Substitutions in a minibinder against a Cyclophyllidea fatty-acid-binding protein

The starting design was a 92-residue minibinder modelled against a cytosolic fatty-acid-binding domain protein from Cyclophyllidea. Its second helix lay against the target's helices and neighbouring loops, while its single strand paired with the target's strands. All structures and binding effects described here were computed, not measured.

Target sequence: MDGFLGTWKMVSSEGFDQVMIRLGVDYLTRKTGNAIKPVIKIERHPDLPDTFTLQTINTFRSTLVQFKLGEPFLETTVDGRKVKTVITLEKSEHGGSWILRQCQVGDKVADIERRLVGSNEMHVVRSQ

Starting design: MSKRLTSKELIEILKKHGLTPAMVVEILFDLAMDIGGPPVSSNPENLRRYKEIMRNPELVELIRELREIIDEMPGLRLRLRYVRISEDEVEQ

Predicted starting complex, target first:
Amino acid sequence: MDGFLGTWKMVSSEGFDQVMIRLGVDYLTRKTGNAIKPVIKIERHPDLPDTFTLQTINTFRSTLVQFKLGEPFLETTVDGRKVKTVITLEKSEHGGSWILRQCQVGDKVADIERRLVGSNEMHVVRSQ
Amino acid sequence: MSKRLTSKELIEILKKHGLTPAMVVEILFDLAMDIGGPPVSSNPENLRRYKEIMRNPELVELIRELREIIDEMPGLRLRLRYVRISEDEVEQ
């Protein structure tokens, strides 16, 4: 977990512009969207053992979840569904780097992988 | 055709209800990432505006319809790159 702790600012996205294009979002709104630079904070809970917080920070909607690795927790999605989520720390197959994986359990499995690239970059992949 | 709106039409209805382009994009990003958790904000006016939207069942249904359209996109994959910043940089 230590390598993932800290404050992280998004510097690029691949695929989100394609999502907006496929939804029919107008050019000016897409230009606004491509300028958004959300922040992620991953921290140890100050008081609870083995507990972490993951905060996403944006202009209008910021969220915070509290978790222990491997323990399911409930969260509410932006569209109002309640889902069970598990966050785990896994070792990569290809060279011993760590993956912070976030999975939702339910009718549809959502998968977010967070990987460290050196000490100062984090790459995040959402696939379906 | 009361329930068969296109995603473009759904987005225009959200804007007509007062969502700025930045708010719309944040909702779409959170839908595409399927990010959950209780909303918090340092700006009380932004949090109030978001809560008003989420109390309107018609707007929530539009957001769910957008979610369903995104869920059906073949080959959807988002790759995001983050860099570490210091607390001093955030507070500047």

Each mutant was made from the working design, the best so far, which stayed unchanged unless a replacement is stated. Substituted residues belong to the binder, and the partners they touch belong to the target.

1. Glu26→Ser and Leu31→Tyr replaced a glutamate hydrogen-bonded to the backbone of target Thr59, Phe60 and Arg61, and a leucine against Val78 and Asp79. Taken on its own, this pair was predicted to disfavor binding. Ser26 bonded only to Phe60, probably lacking the reach to span the loop, and Tyr31 lost Asp79.

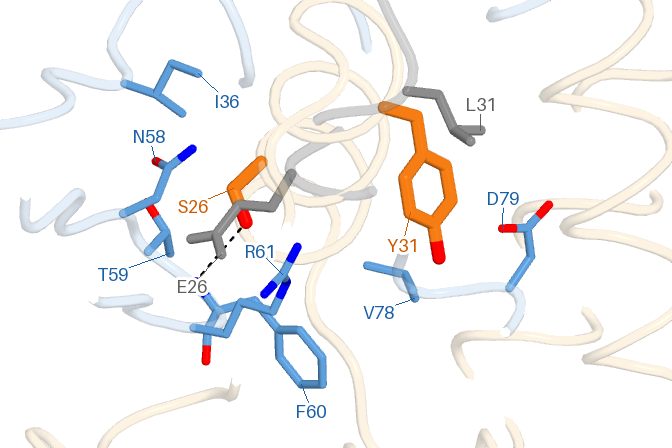
Glu26→Ser and Leu31→Tyr near target Thr59, Phe60, Arg61 and Val78, with old side chains gray, new ones orange and target residues blue. Only one of the repeated predictions is pictured each time, with dashes for its possible hydrogen bonds; the discussion ignores those that don't recur across predictions.

2. Ser7→Gln, Ala22→His and Asp34→Glu changed residues that respectively touched target Leu23, grazed Thr32 and formed a salt bridge with Arg81. The mutant was expected to bind about as well as the working design. Gln7 kept Leu23, His22 lay against Thr32 and Thr59, and Glu34 switched to Arg126, perhaps an even trade of salt bridges.

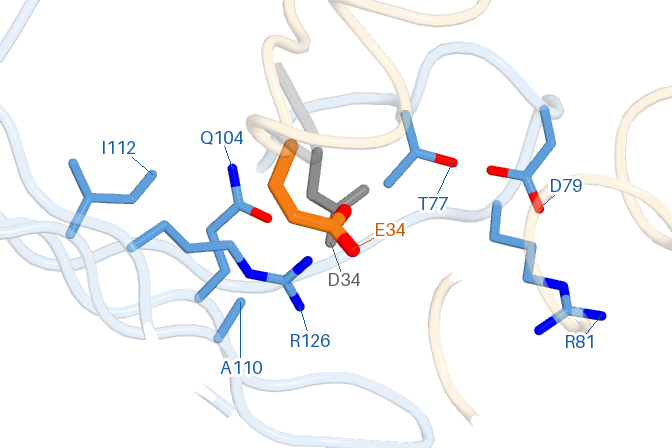
Asp34→Glu near target Arg81, Gln104 and Arg126.

3. Asn46→Lys and Arg77→Lys altered contacts with target Thr59 and Phe60, and with Val125, respectively. In predicted binding, this was an improvement, and the mutant became the working design. Lys77 still touched Val125, while Lys46 hydrogen-bonded to Ser62 and the Asn58 backbone. Its longer reach may have helped, though neither substitution was tested alone.

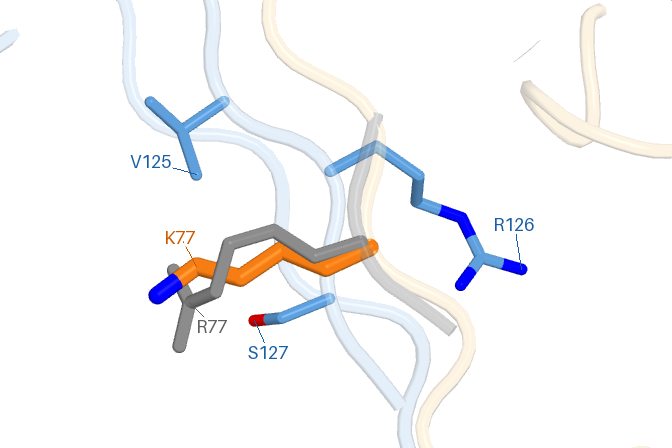
Arg77→Lys near target Val125, Arg126 and Ser127.

4. Glu26→Gln and Tyr82→Ile changed the loop-binding glutamate and a ring nestled among target Trp8, Met10, Ile40, Met122 and Val124. As a result, predicted affinity decreased. Ile82 lost Ile40 and Val124, and Gln26 lost the backbone bonds to Phe60 and Arg61. An amide probably accepts those bonds less well than a carboxylate, but either substitution could have been responsible.

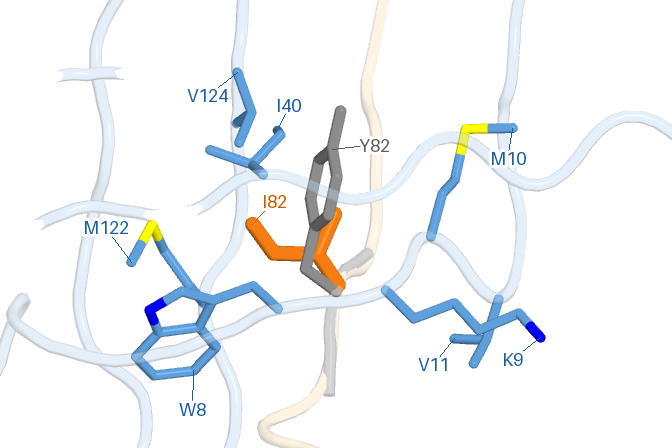
Tyr82→Ile near target Trp8, Met10, Ile40 and Val124.

5. Val25→Leu and Ile63→Met replaced a valine against target Phe16, Met20, Thr29, Gly33 and Ile36, and an isoleucine against Val78 and Asp79. Together they appeared binding-neutral in the model. Met63 kept both partners and Leu25 lost Phe16 and Ile36, suggesting some tolerance for similar hydrophobic side chains.

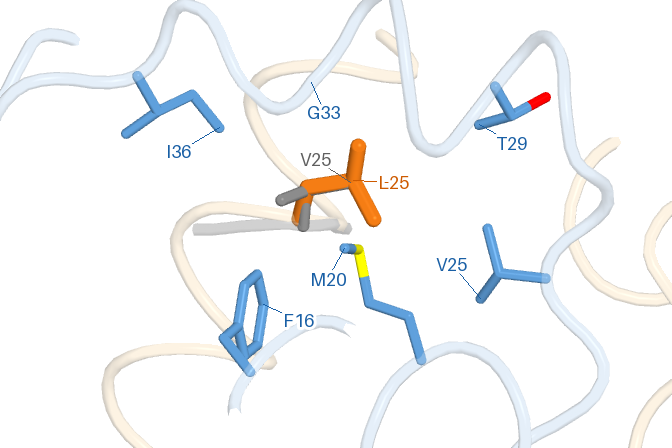
Val25→Leu near target Phe16, Met20 and Ile36.

6. Leu78→Val and Arg84→Pro changed strand residues that touched target Phe16 and Arg126, and Trp8, Asn120 and nearby backbone, respectively. The mutant was expected to bind more avidly and became the working design. Val78 kept its contacts, while Pro84 lay against Trp8 and Asn120 without the arginine's hydrogen bonds. The contacts did not explain the gain; proline may have stiffened the strand's end.

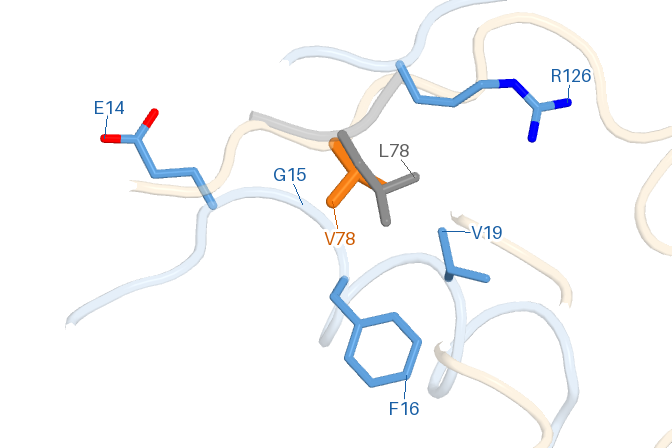
Leu78→Val near target Phe16 and Arg126.

7. Lys15→Arg and Tyr82→Phe altered a lysine bonded to target Asp26 and Thr29, and the ring beside Trp8. In modelled binding, this was neither a gain nor a loss. Arg15 lost both bonds and Phe82 kept every contact, so neither the salt bridge nor the hydroxyl seemed essential.

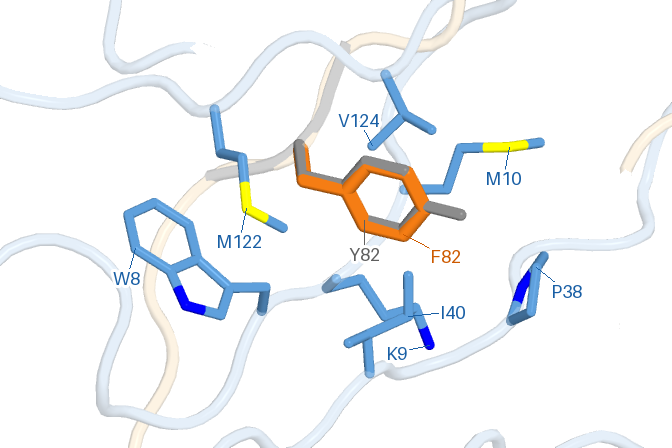
Tyr82→Phe near target Trp8, Met10 and Ile40.

8. Asp71→Glu, at a residue touching target Lys108, was paired with Tyr82→Phe. Predicted affinity held. Glu71 traded Lys108 for a backbone hydrogen bond to Gln128, and Phe82 again matched tyrosine's packing, consistent with a largely hydrophobic role.

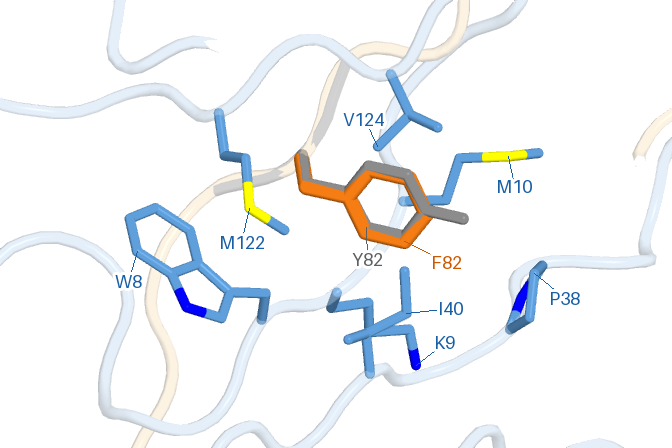
Tyr82→Phe near target Ile40, Met122 and Val124.

9. Ala32→Trp, Tyr82→Leu and Glu87→Leu replaced an alanine against target Phe16, the same ring, and a glutamate paired with Lys41. As a set, they appeared binding-neutral in the prediction. Trp32 reached Val19 and Gln128 instead, and Leu87 gave up the salt bridge. Leu82 retained Ile40 and Val124, unlike isoleucine, suggesting that reach mattered more than aromaticity.

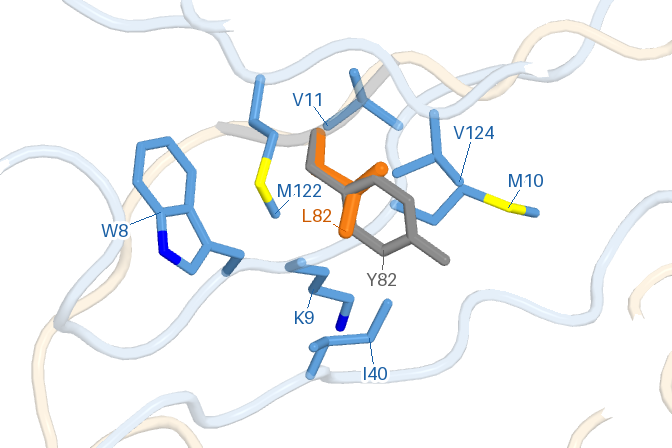
Tyr82→Leu near target Trp8, Ile40 and Val124.

10. Phe29→Trp, Leu76→Phe and Ile85→Thr changed residues set against target Met10, Phe16 and Pro38; Val19 and Gln128; and Thr7 and Lys9, respectively. The mutant was expected to bind far less avidly than the working design. The binder shifted: Trp29 extended to Ala35 and Lys37, Phe76 lost its backbone pairing with Gln128, and Thr85 made no lasting contact. The larger rings may have crowded the interface.

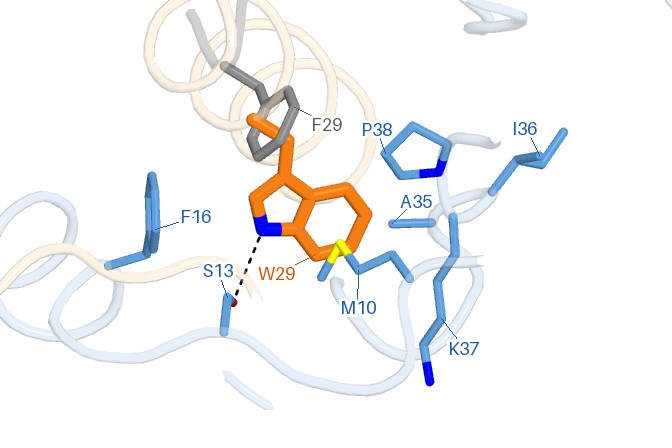
Phe29→Trp near target Met10, Phe16, Ala35 and Pro38.

11. Leu19→Gln, Ala32→Leu and Lys46→Pro altered a glancing contact with target Phe60, packing against Phe16, and hydrogen bonds to Asn58 and Ser62, respectively. In predicted binding, this was a step backward. Gln19 lost contact, Leu32 added Val19, and Pro46 touched only Phe60. Since position 32 had accommodated tryptophan, losing the lysine's bonds seemed a likelier cause than added bulk.

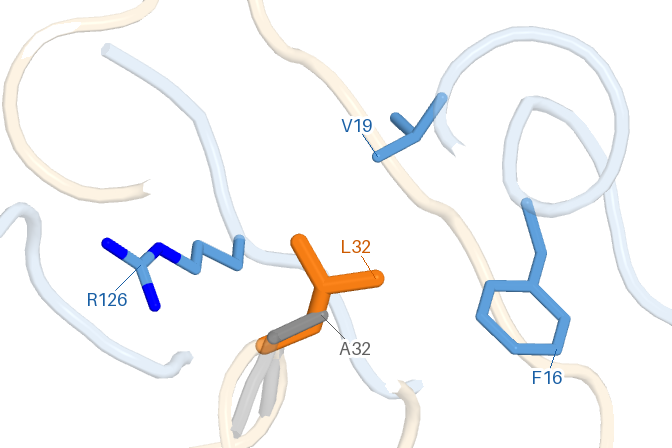
Ala32→Leu near target Phe16, Val19 and Arg126.

12. Tyr50→Gln and Met54→Glu replaced a ring against target Phe60 and Arg61 and a methionine grazing Val78. As a result, computed affinity decreased. The binder shifted, Gln50 exchanged Phe60 for Ser62, and Glu54 only brushed Arg61. A charge replacing the hydrophobic methionine may have unsettled the binder's third helix.

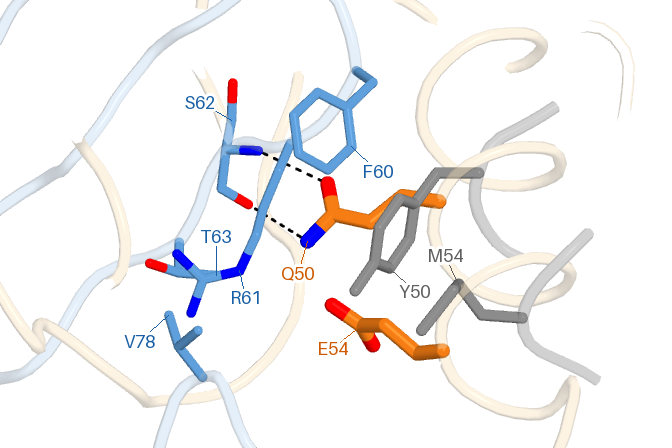
Tyr50→Gln and Met54→Glu near target Phe60, Arg61 and Ser62.

13. Ser7→Thr and Val25→Phe changed the serine beside target Leu23 and the valine against the target's helices. The pair was predicted to disfavor binding. Thr7 kept serine's contacts, while Phe25 traded Thr29 for Arg30 and binder Leu28 lost target Phe16. The ring was probably too bulky where leucine had fitted.

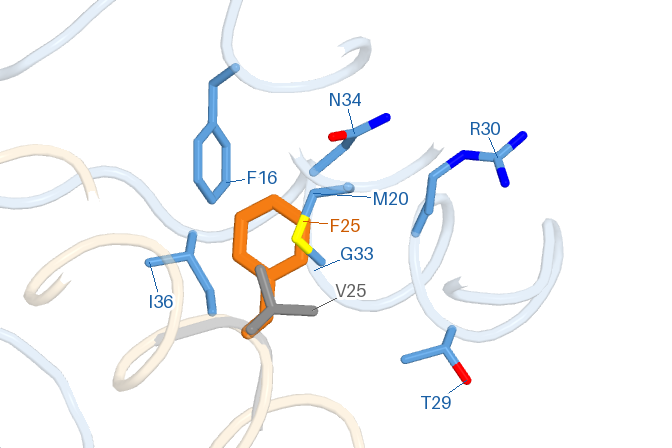
Val25→Phe near target Phe16, Thr29 and Arg30.

14. Leu28→Ile, Ile35→Gly and Arg81→Lys altered contacts with target Phe16 and Leu23; Thr56 and Arg61; and Ser12 and Glu121, respectively. The mutant was expected to bind less avidly. Ile28 kept its partners, but Gly35 made only glancing contacts, and Lys81 lost the side-chain bond to Ser12 and the Glu121 salt bridge. Either loss could have mattered.

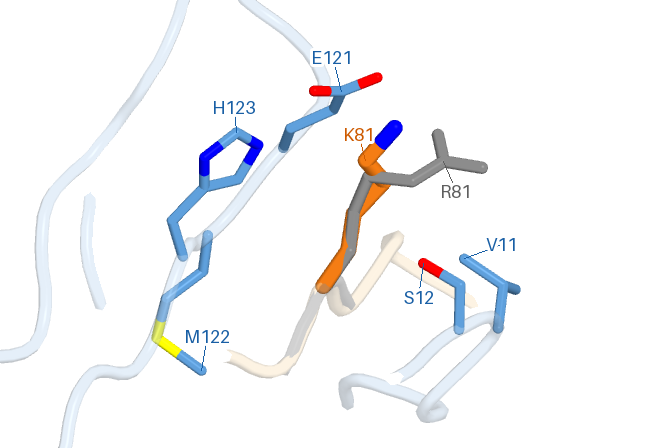
Arg81→Lys near target Ser12, Glu121 and His123.

15. Lys15→Arg, Tyr50→Gln and Tyr82→Phe revisited residues touching target Asp26, Phe60 and Trp8, respectively. Predicted binding was neither better nor worse. Arg15 lost contact, Gln50 bonded to the Ser62 backbone, and Phe82 packed as before. Glutamine's acceptability here pointed to Met54→Glu as the likelier problem in mutant 12.

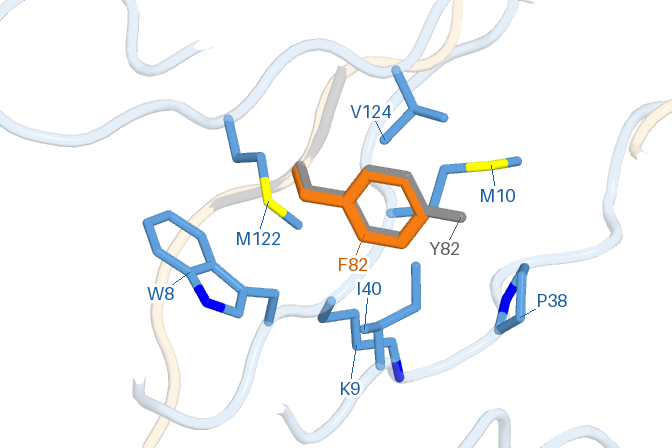
Tyr82→Phe near target Trp8, Met10 and Met122.

16. Pro21→Ser, Val78→Leu and Glu87→Asp changed residues touching target Thr29 and Thr32, Phe16, and Lys41, respectively. Modelled affinity held. Ser21 hydrogen-bonded to Thr29, Leu78 matched valine's contacts, and Asp87 kept the salt bridge. Restoring leucine had no apparent cost, hinting that Pro84 lay behind the gain in mutant 6.

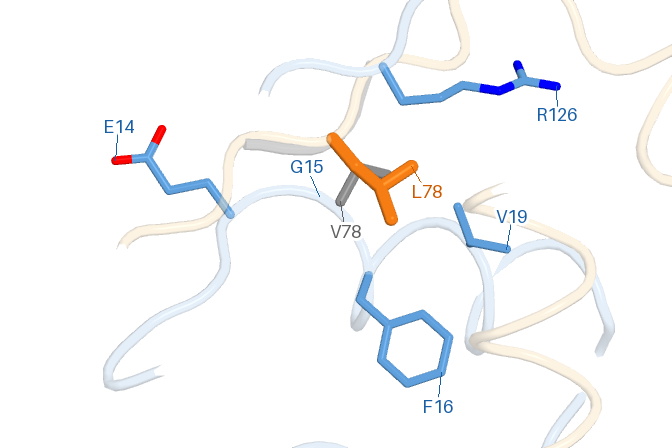
Val78→Leu near target Phe16 and Arg126.

17. Phe29→Leu and Arg67→Gly replaced the ring against target Met10, Phe16 and Pro38, and an arginine touching Asp79 and Gln104 near the like-charged Arg81. Together they appeared binding-neutral in the model. Leu29 kept Met10 and Phe16, which apparently sufficed. Gly67 barely reached Asp79, with relief from repulsion perhaps offsetting lost contacts.

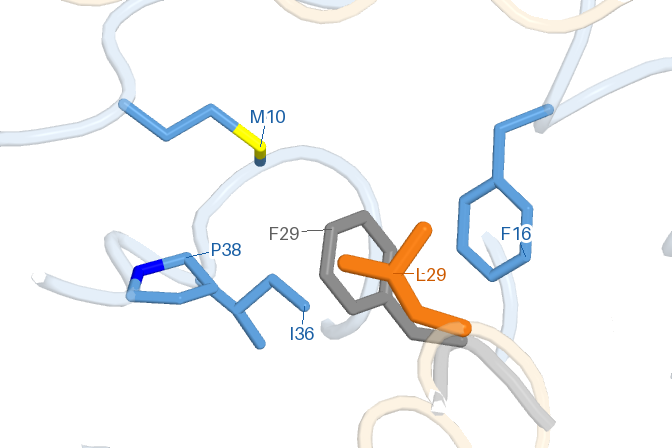
Phe29→Leu near target Met10, Phe16 and Pro38.

18. Ile11→Thr and Arg67→Leu changed an isoleucine grazing target Leu23 and Val25, and the arginine beside Asp79. The mutant was expected to bind far less avidly. Thr11 lost contact and Leu67 only brushed Asp79 and Arg81. Because glycine had been tolerated at 67, lost contacts explained little; polar Thr11 may have disturbed the binder's own packing.

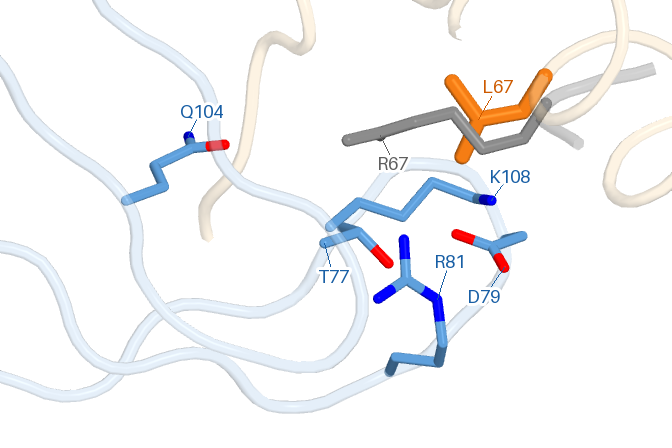
Arg67→Leu near target Asp79, Arg81 and Gln104.

19. Thr6→Ser, Ala22→Arg and Asp34→Gly replaced a threonine with no lasting target contact, an alanine grazing Thr32, and an aspartate now touching Gln104 and paired with Arg126. In predicted binding, this was an improvement, and the mutant became the working design. Ser6 stayed clear, while Gly34 lost the salt bridge but bonded to Gln104 through its backbone. Arg22 lay along Thr32 and Ile36 and hydrogen-bonded to Asn58 and Thr59, bonds histidine had not made. These plausibly helped, though their effect was not isolated.

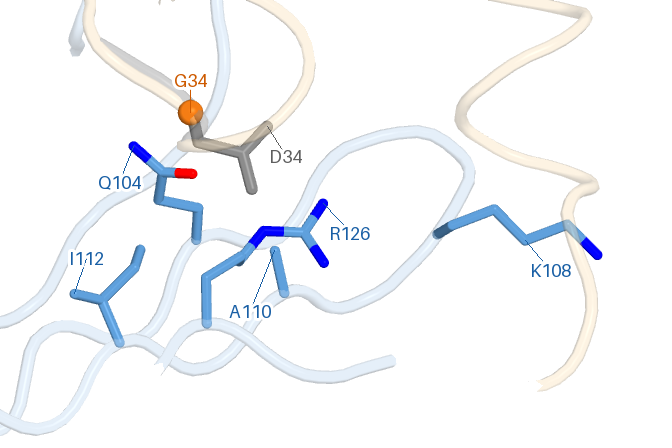
Asp34→Gly near target Gln104 and Arg126.

Mutant 19 was the best overall and was predicted, with a confidently modelled interface, to bind far better than the start. It carried Thr6→Ser, Ala22→Arg, Asp34→Gly, Asn46→Lys, Arg77→Lys, Leu78→Val and Arg84→Pro.

Final design: MSKRLSSKELIEILKKHGLTPRMVVEILFDLAMGIGGPPVSSNPEKLRRYKEIMRNPELVELIRELREIIDEMPGLKVRLRYVPISEDEVEQ

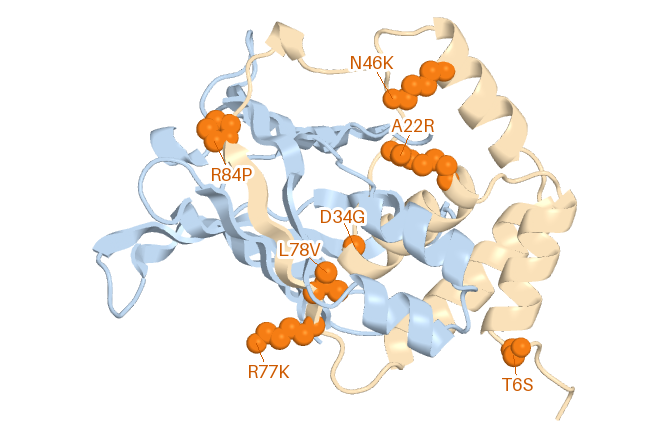
The final complex, with the target pale blue, the binder pale orange and side chains that differ from the start as orange spheres.

Although substitutions were always tested in combination, the predictions favored a consistent pattern. The target loop from Asn58 to Ser62 suited long polar side chains: binder Glu26 for its backbone, with Arg22 and Lys46 alongside. The hydrophobic surface around target Phe16 suited valine or leucine at binder position 25 and phenylalanine or leucine at 29. Along the paired strand, the predictions favored binder Arg81 facing target Glu121, tyrosine, phenylalanine or leucine at 82 to reach target Ile40 and Val124, and proline at 84.

The predictions argued against larger rings at binder positions 25, 29 and 76, replacing Glu26, stripping the side chain from Ile35, proline at 46, and polar replacements for Ile11, Met54 or Ile85. Salt bridges from binder positions 15, 34 and 87 appeared dispensable.